An exposed phenylalanine sits at the middle of this site on a DUF3060 domain-containing protein from Mycobacteriaceae, among strands and glycine-rich loops. The binder is a 117-residue nanobody, numbered sequentially along the chain rather than by an antibody scheme. The structures, and every verdict on whether a change helps or hurts, come from computation rather than measurement.

Target sequence: MSRKAWGTALLAGLLTVPFTVAAPNAAAINDDTHIVGTGITQTLDCHNGTLLVNGSGNTITAFGTCWAVTVQGSSNTVIADTIVNDVTAYGFNQTVIFHNGDPALIDVGRQLGLGNRLAKIP

Starting nanobody: EVQLVESGGGLVQPGRSLTLSCAASGFTITDYIMGWYRQAPGKQRELVAAIFNGYTKYADSVKGRFTISRDNAKNSIYLQMNSLRPEDTALYYCAAVSLADPSRAYWGQGTQVTVSS

Predicted starting complex, target first:
Amino acid sequence: MSRKAWGTALLAGLLTVPFTVAAPNAAAINDDTHIVGTGITQTLDCHNGTLLVNGSGNTITAFGTCWAVTVQGSSNTVIADTIVNDVTAYGFNQTVIFHNGDPALIDVGRQLGLGNRLAKIP
Amino acid sequence: EVQLVESGGGLVQPGRSLTLSCAASGFTITDYIMGWYRQAPGKQRELVAAIFNGYTKYADSVKGRFTISRDNAKNSIYLQMNSLRPEDTALYYCAAVSLADPSRAYWGQGTQVTVSS
């Protein structure tokens, strides 16, 4: 499904270094940014990597360029500047809006009417 | 091969309860978005409830009366329908979408629920 390896699996299979270290070994896992939780509000730079948001009710503002954005759960919102490759949504009532780029928009279960919104905006 | 088999439908009086079951085979339901849909005669099929990783979504018409649940050990989902009304009369379908192949939805054959006085 996702063309990018799931970040959790990559982290588990590649390195023993704790993620709290700002070492390049975590960056060798595709510069992914993982937001995992409930009700997190955060502004960040994707650094040309993948933003993965897993949980519920999170609101993320991503400046700069994201390679991809994946939202998994319920009621997550991502407002991005530029997305290059893809936007993928798994779950319910999630919003990913962005200003620039022409990514593939993949709403898993769109035929099931799950209330996700993936859209380019001015 | 993916199969979804619904059961538990029947004829019930208004105000009563009924539990629908959907047994899945050919896949593990934890890797799927699962849902219940219904279609009454002459109407379009509509979402009743959906479940993914503990997150749920309900149609407004059933909130507070219906509960979707999942039993991973039995590879099944359920729909608990309380305070049934005549307008709940429909053919109820189980549906699934794989996270691995989201272009395809799978549907069961349906189980009839009839609510009449």

At the start, binder residues I33, A50, F52, Y55 and K57 surround that phenylalanine, target F92. Nearby, binder Y37, V97 and W107 gather around target L112.

Step 1 is F52S+Y55G, both in CDR2, and predicted recognition of the target is poorer than in the starting design. Binder F52 lay against target Q72, Y90, G91 and F92, whereas serine reaches only F92. Binder Y55 covered target G55, S56, G73, S74 and F92, and glycine merely grazes the last two. The nanobody shifts, and its K57 loses a hydrogen bond to target N93. A few new contacts elsewhere apparently cannot replace the rings.

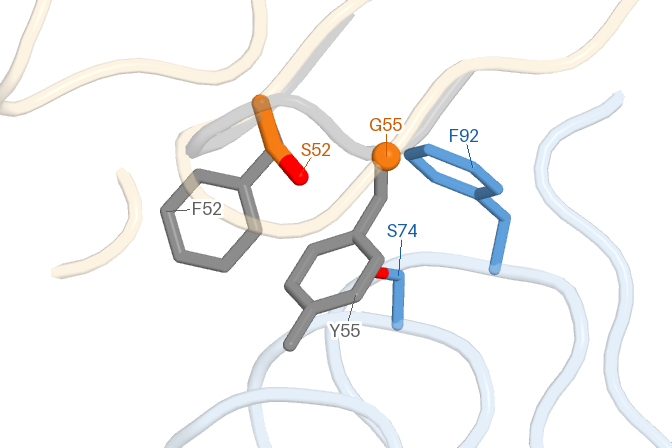
F52S+Y55G near target S74 and F92, with old side chains gray, new ones orange and target residues blue. In every panel, a dashed line is a polar contact in that particular model; some don't hold up in repeat predictions, and the text doesn't count them.

Step 2 is I33R+I51F+R104T, one substitution in each CDR, and the modelled grip is far looser than before. No reliable binding arrangement emerges. Binder I33 had rested on target F92 and L114, while binder I51 and R104 hardly met the target. A charge in that greasy patch is the likeliest problem, though it is not tested alone.

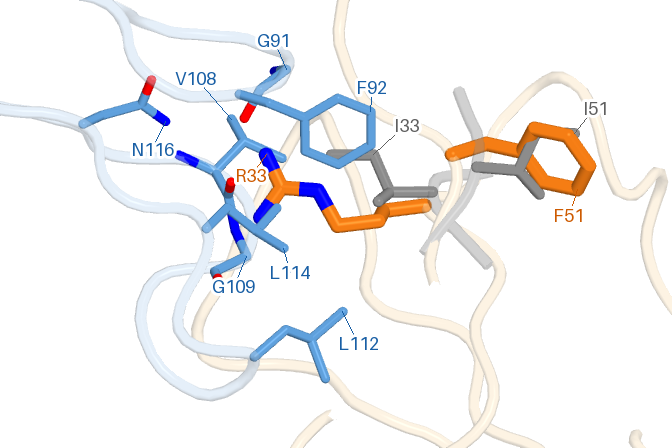
I33R+I51F overlaid on the earlier pose, near target F92, V108, L112 and L114.

In step 3, Y55R alone is predicted to make the binder far less sticky, and the complex no longer settles into a convincing geometry. Tyrosine offered a flat face to the target's small glycines and serines. A flexible, charged arginine is probably a poor match for that shallow surface.

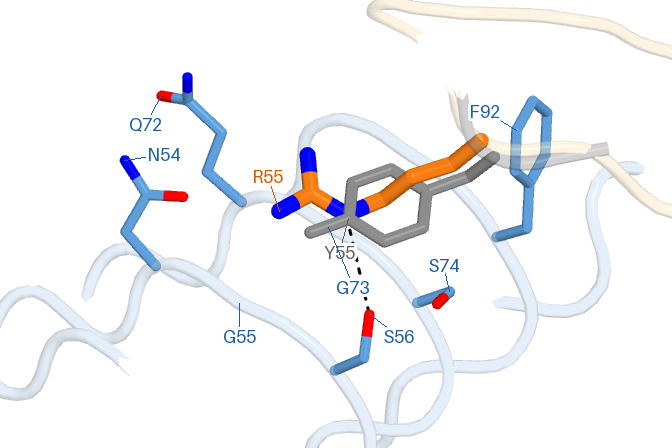
Y55R beside target G55, S56, G73, S74 and F92.

Step 4, I51V+N53V+Y55R in CDR2, is computed to bind far worse, again with no dependable placement. Binder I51 and N53 had only brushed target F92 and Q72, respectively. Y55R was damaging by itself, and the valines do not rescue it.

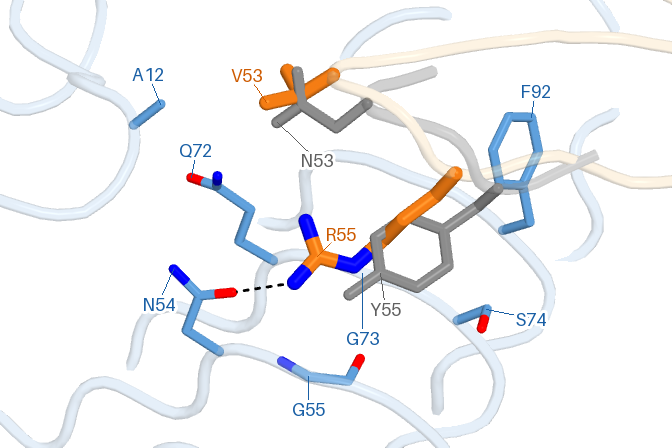
N53V+Y55R near target N54, Q72, S74 and F92.

With I33Y+F52E+K57Y in step 5, predicted recognition is far poorer than in the running best, still the starting design. All three original side chains touched target F92, and the variant cannot be placed with confidence. Added bulk and an acid in place of a ring could each disrupt that enclosure.

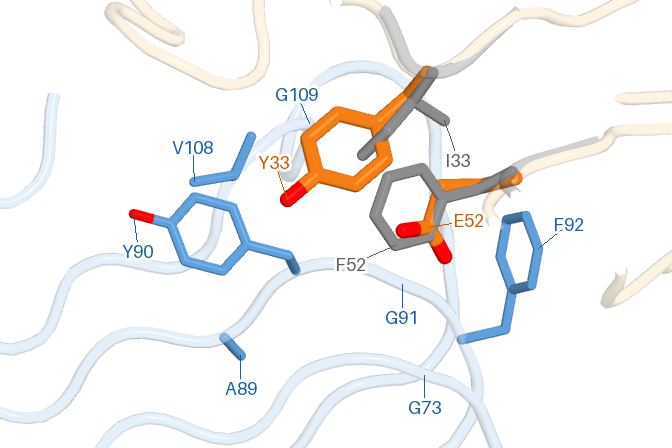
I33Y+F52E overlaid on the earlier pose, near target Y90, G91, F92 and V108.

Step 6 is F52A+L99Y, and the expected grip is far looser. Alanine keeps target F92 but gives up Q72, Y90 and G91. In CDR3, binder position 99 leans on target Y90 as either leucine or tyrosine, so the missing phenyl ring is the more plausible cause.

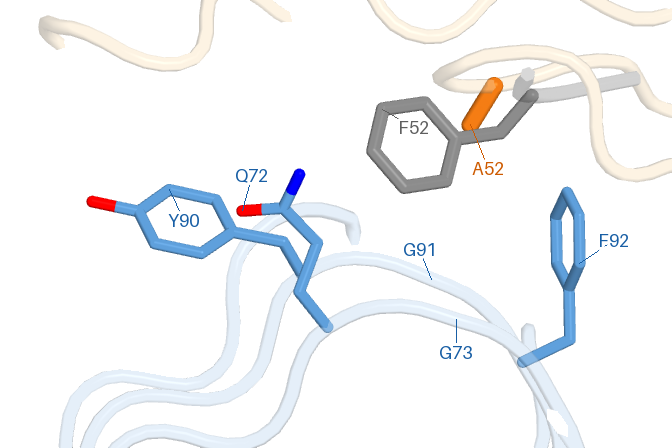
F52A facing target Q72, Y90, G91 and F92.

In step 7, Y55W+K57N makes the binder stickier in the prediction. Tryptophan covers much the same patch as tyrosine, extends to target Q72 and hydrogen-bonds to target S56. Asparagine keeps the bond to target N93 but loses L114, while binder V97 and S103 pick up target Q111. The broader ring may be what helps, though this step alone cannot show it. Both substitutions are carried forward.

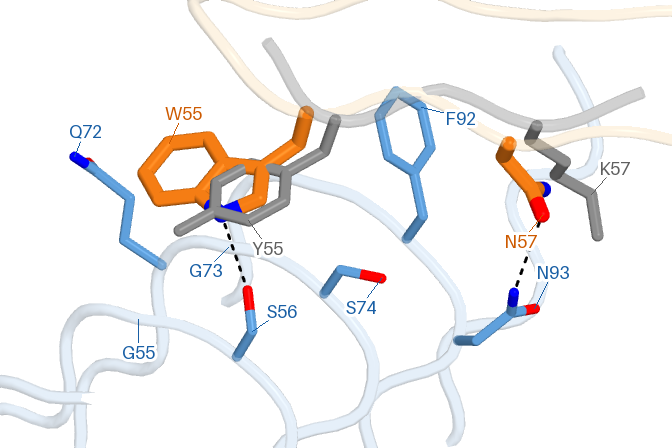
Y55W+K57N with target S56, Q72, F92 and N93.

Step 8, I33M in CDR1, is predicted to bind worse than this new running best. Isoleucine here touches target F92, V108 and L114. Methionine keeps V108 and reaches Y90 but lets go of F92 and L114, and binder V97 loses target Q111. The compact, branched shape seems to matter as well as hydrophobicity.

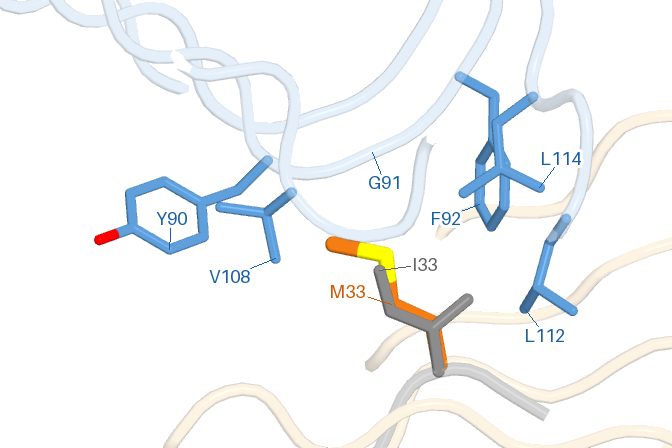
I33M among target Y90, F92, V108 and L114.

Step 9 is I33M+S103Q, and computed recognition is poorer than in the running best. Methionine holds target L114 this time but still misses F92. In CDR3, the backbone hydrogen bond from position 103 to target Q111 disappears, as does packing on Q111 by binder V97 and A105. Losses in either region could contribute.

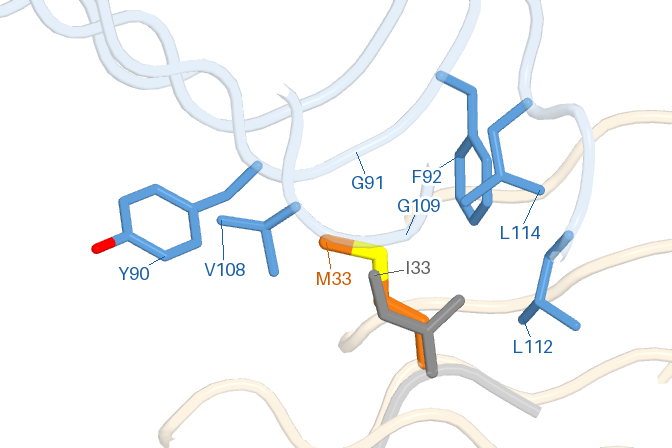
I33M near target Y90, F92, V108 and L114.

Step 10 is the reversion N57K, and the modelled grip is tighter than before. Lysine keeps target F92 and the bond to N93 while regaining L114, probably because its long hydrocarbon stem can pack where asparagine falls short. This becomes the running best. It differs from the start only by Y55W, so the tryptophan is a predicted gain in its own right.

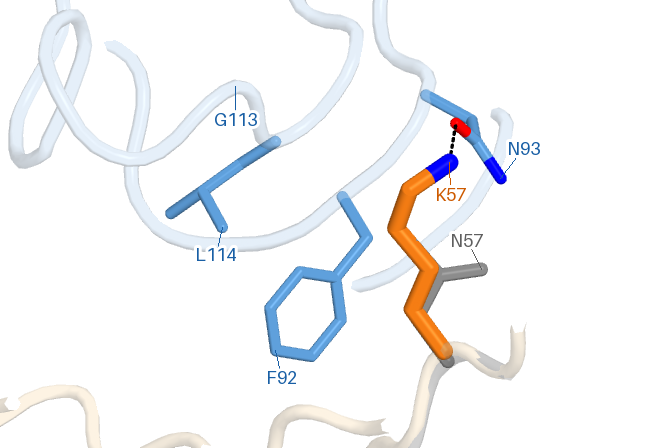
N57K beside target F92, N93 and L114.

In step 11, K57Y is predicted to leave the binder far less sticky. Tyrosine still meets target F92, but both the L114 contact and the N93 hydrogen bond are gone. A rigid ring apparently cannot reproduce lysine's combination of flexible stem and polar tip.

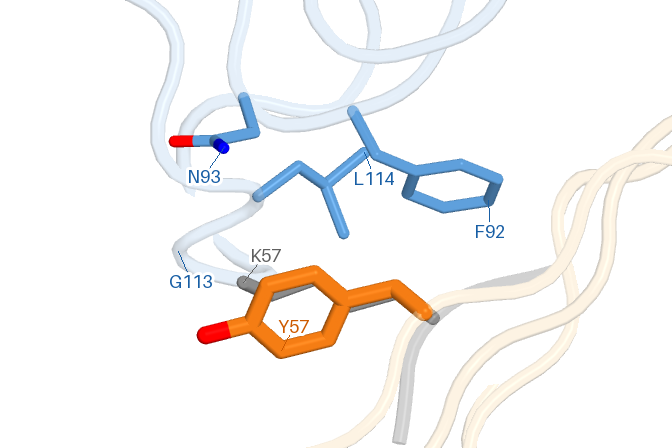
K57Y beside target F92, N93 and L114.

Step 12, F52V, is computed to bind far worse. Valine retains only target F92, losing Q72, Y90 and G91, although binder V97 regains target Q111. This isolates position 52 and suggests that a small hydrophobe lacks the reach to lie across the target's strand.

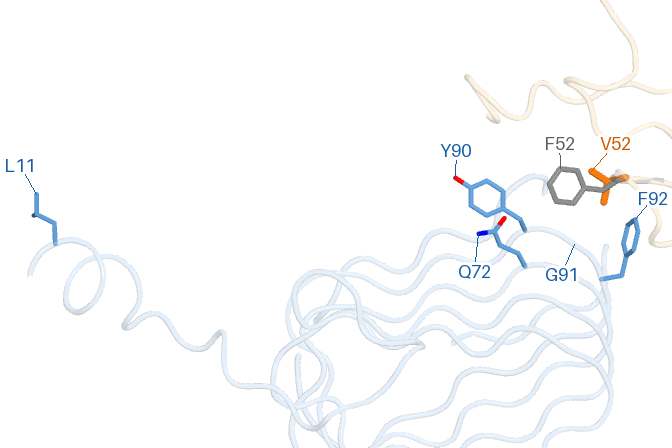
F52V facing target Q72, Y90, G91 and F92.

With I29L+I33M+K57Y in step 13, predicted recognition is far poorer than in the running best. Binder position 29 has no lasting target contact either way. Binder M33 loses target F92, and binder Y57 touches target N93 without bonding to it and loses L114. Binder W55 also gives up target S74, F92 and its bond to S56. Since I33M and K57Y each hurt alone, they probably account for the drop.

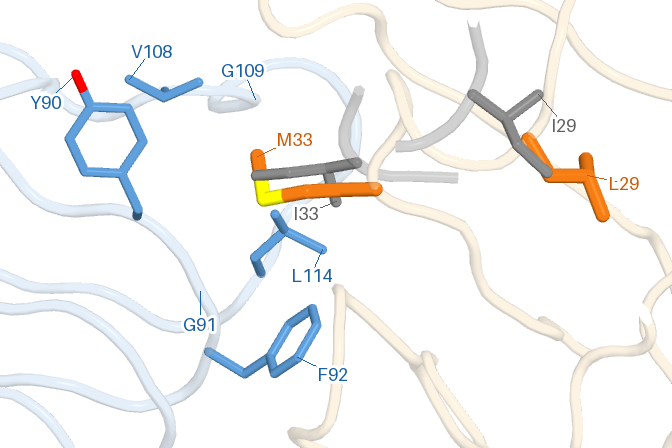
I29L+I33M with target F92, V108 and L114.

Step 14 is N53R+W55Y+P102S, and the expected grip is tighter than before. Binder R53 hydrogen-bonds to target Q72, which the shorter asparagine scarcely reached. The restored tyrosine lacks tryptophan's bond to target S56 but bonds to the backbone of target G55. In CDR3, S102 keeps proline's contact with target V108 and loses the backbone bond to Q111. Meanwhile, binder F52 trades target Q72 for G73, and binder D31 and I33 engage target Y90. The arginine's bond is an attractive explanation, but no substitution is isolated here. All three are carried forward.

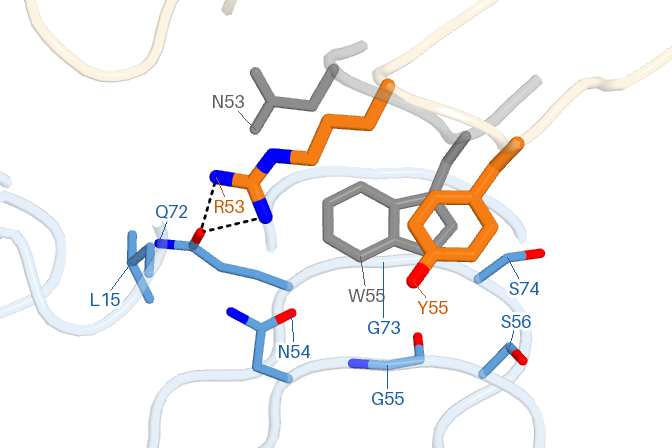
N53R+W55Y near target G55, S56, Q72 and S74.

In step 15, F52A+K57Y+S98N makes the modelled binder far less sticky. Alanine again keeps only target F92, and tyrosine again forfeits target L114 and the bond to N93. Binder position 98 goes from marginal contact to nothing steady. The nanobody shifts, and its D31 and I33 leave target Y90. The earlier results point toward the two CDR2 substitutions.

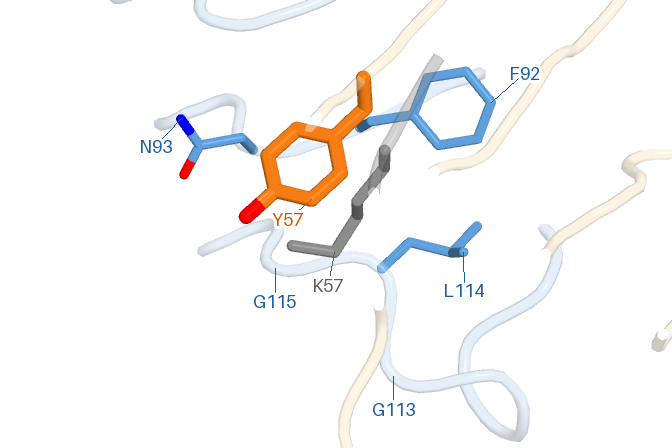
K57Y near target F92, N93, G113 and L114.

Step 16, I33Y+S98G+S103R, is predicted to bind far worse. Binder Y33 gains hydrogen bonds to the backbone of target G91 and V108, the backbones of binder S102 and R103 bond to target Q111, and binder G98 makes no stable contact. However, the nanobody moves, its F52 loses target G73 and G91, and its D31 loses the bond to target Y90. The new bonds would not suggest such a drop. Perhaps tyrosine wedges the surfaces out of register, or glycine loosens CDR3.

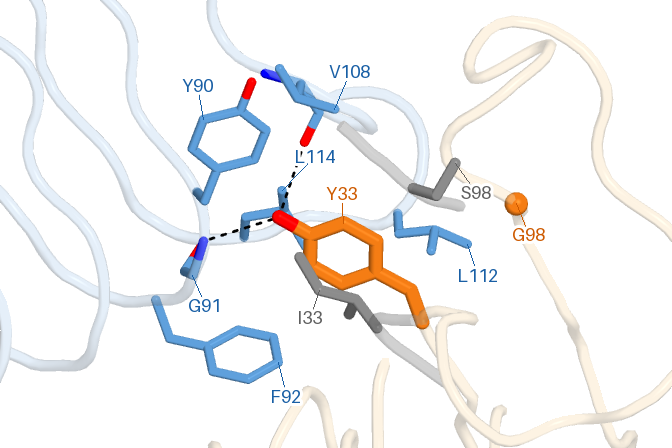
I33Y+S98G near target Y90, G91, F92 and V108.

The overall best is the design from step 14, predicted to bind far better than the start and modelled with a confident interface. Because positions 55 and 57 both revert, its net change is just N53R+P102S.

Final nanobody: EVQLVESGGGLVQPGRSLTLSCAASGFTITDYIMGWYRQAPGKQRELVAAIFRGYTKYADSVKGRFTISRDNAKNSIYLQMNSLRPEDTALYYCAAVSLADSSRAYWGQGTQVTVSS

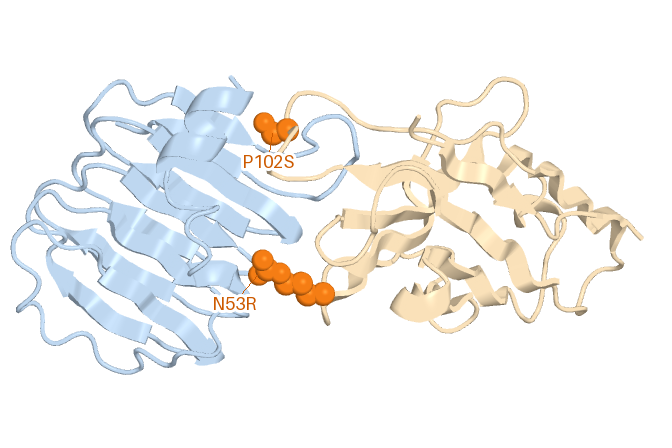
The whole final complex, with the target pale blue, the binder pale orange and the side chains that differ from the start as orange spheres.

The predictions favor a binder that closely encloses target F92. That means a compact, branched isoleucine at binder position 33, phenylalanine at 52 spanning target Y90 to F92, and lysine at 57 touching target L114 while bonding to N93. Binder position 55 wants an aromatic, tyrosine or tryptophan, over the glycine and serine patch. Arginine at 53, reaching target Q72, is favored together with serine at 102, although their shares are unknown. The best design also keeps binder Y37, V97 and W107 around target L112, but these positions were never varied.

The predictions disfavor shrinking position 52, arginine at 55, tyrosine or asparagine at 57, and methionine at 33. Arginine and tyrosine at 33 are suspect too, though they appear only in combinations. Extra hydrogen bonds seem to be worth little when the fit around target F92 is disturbed.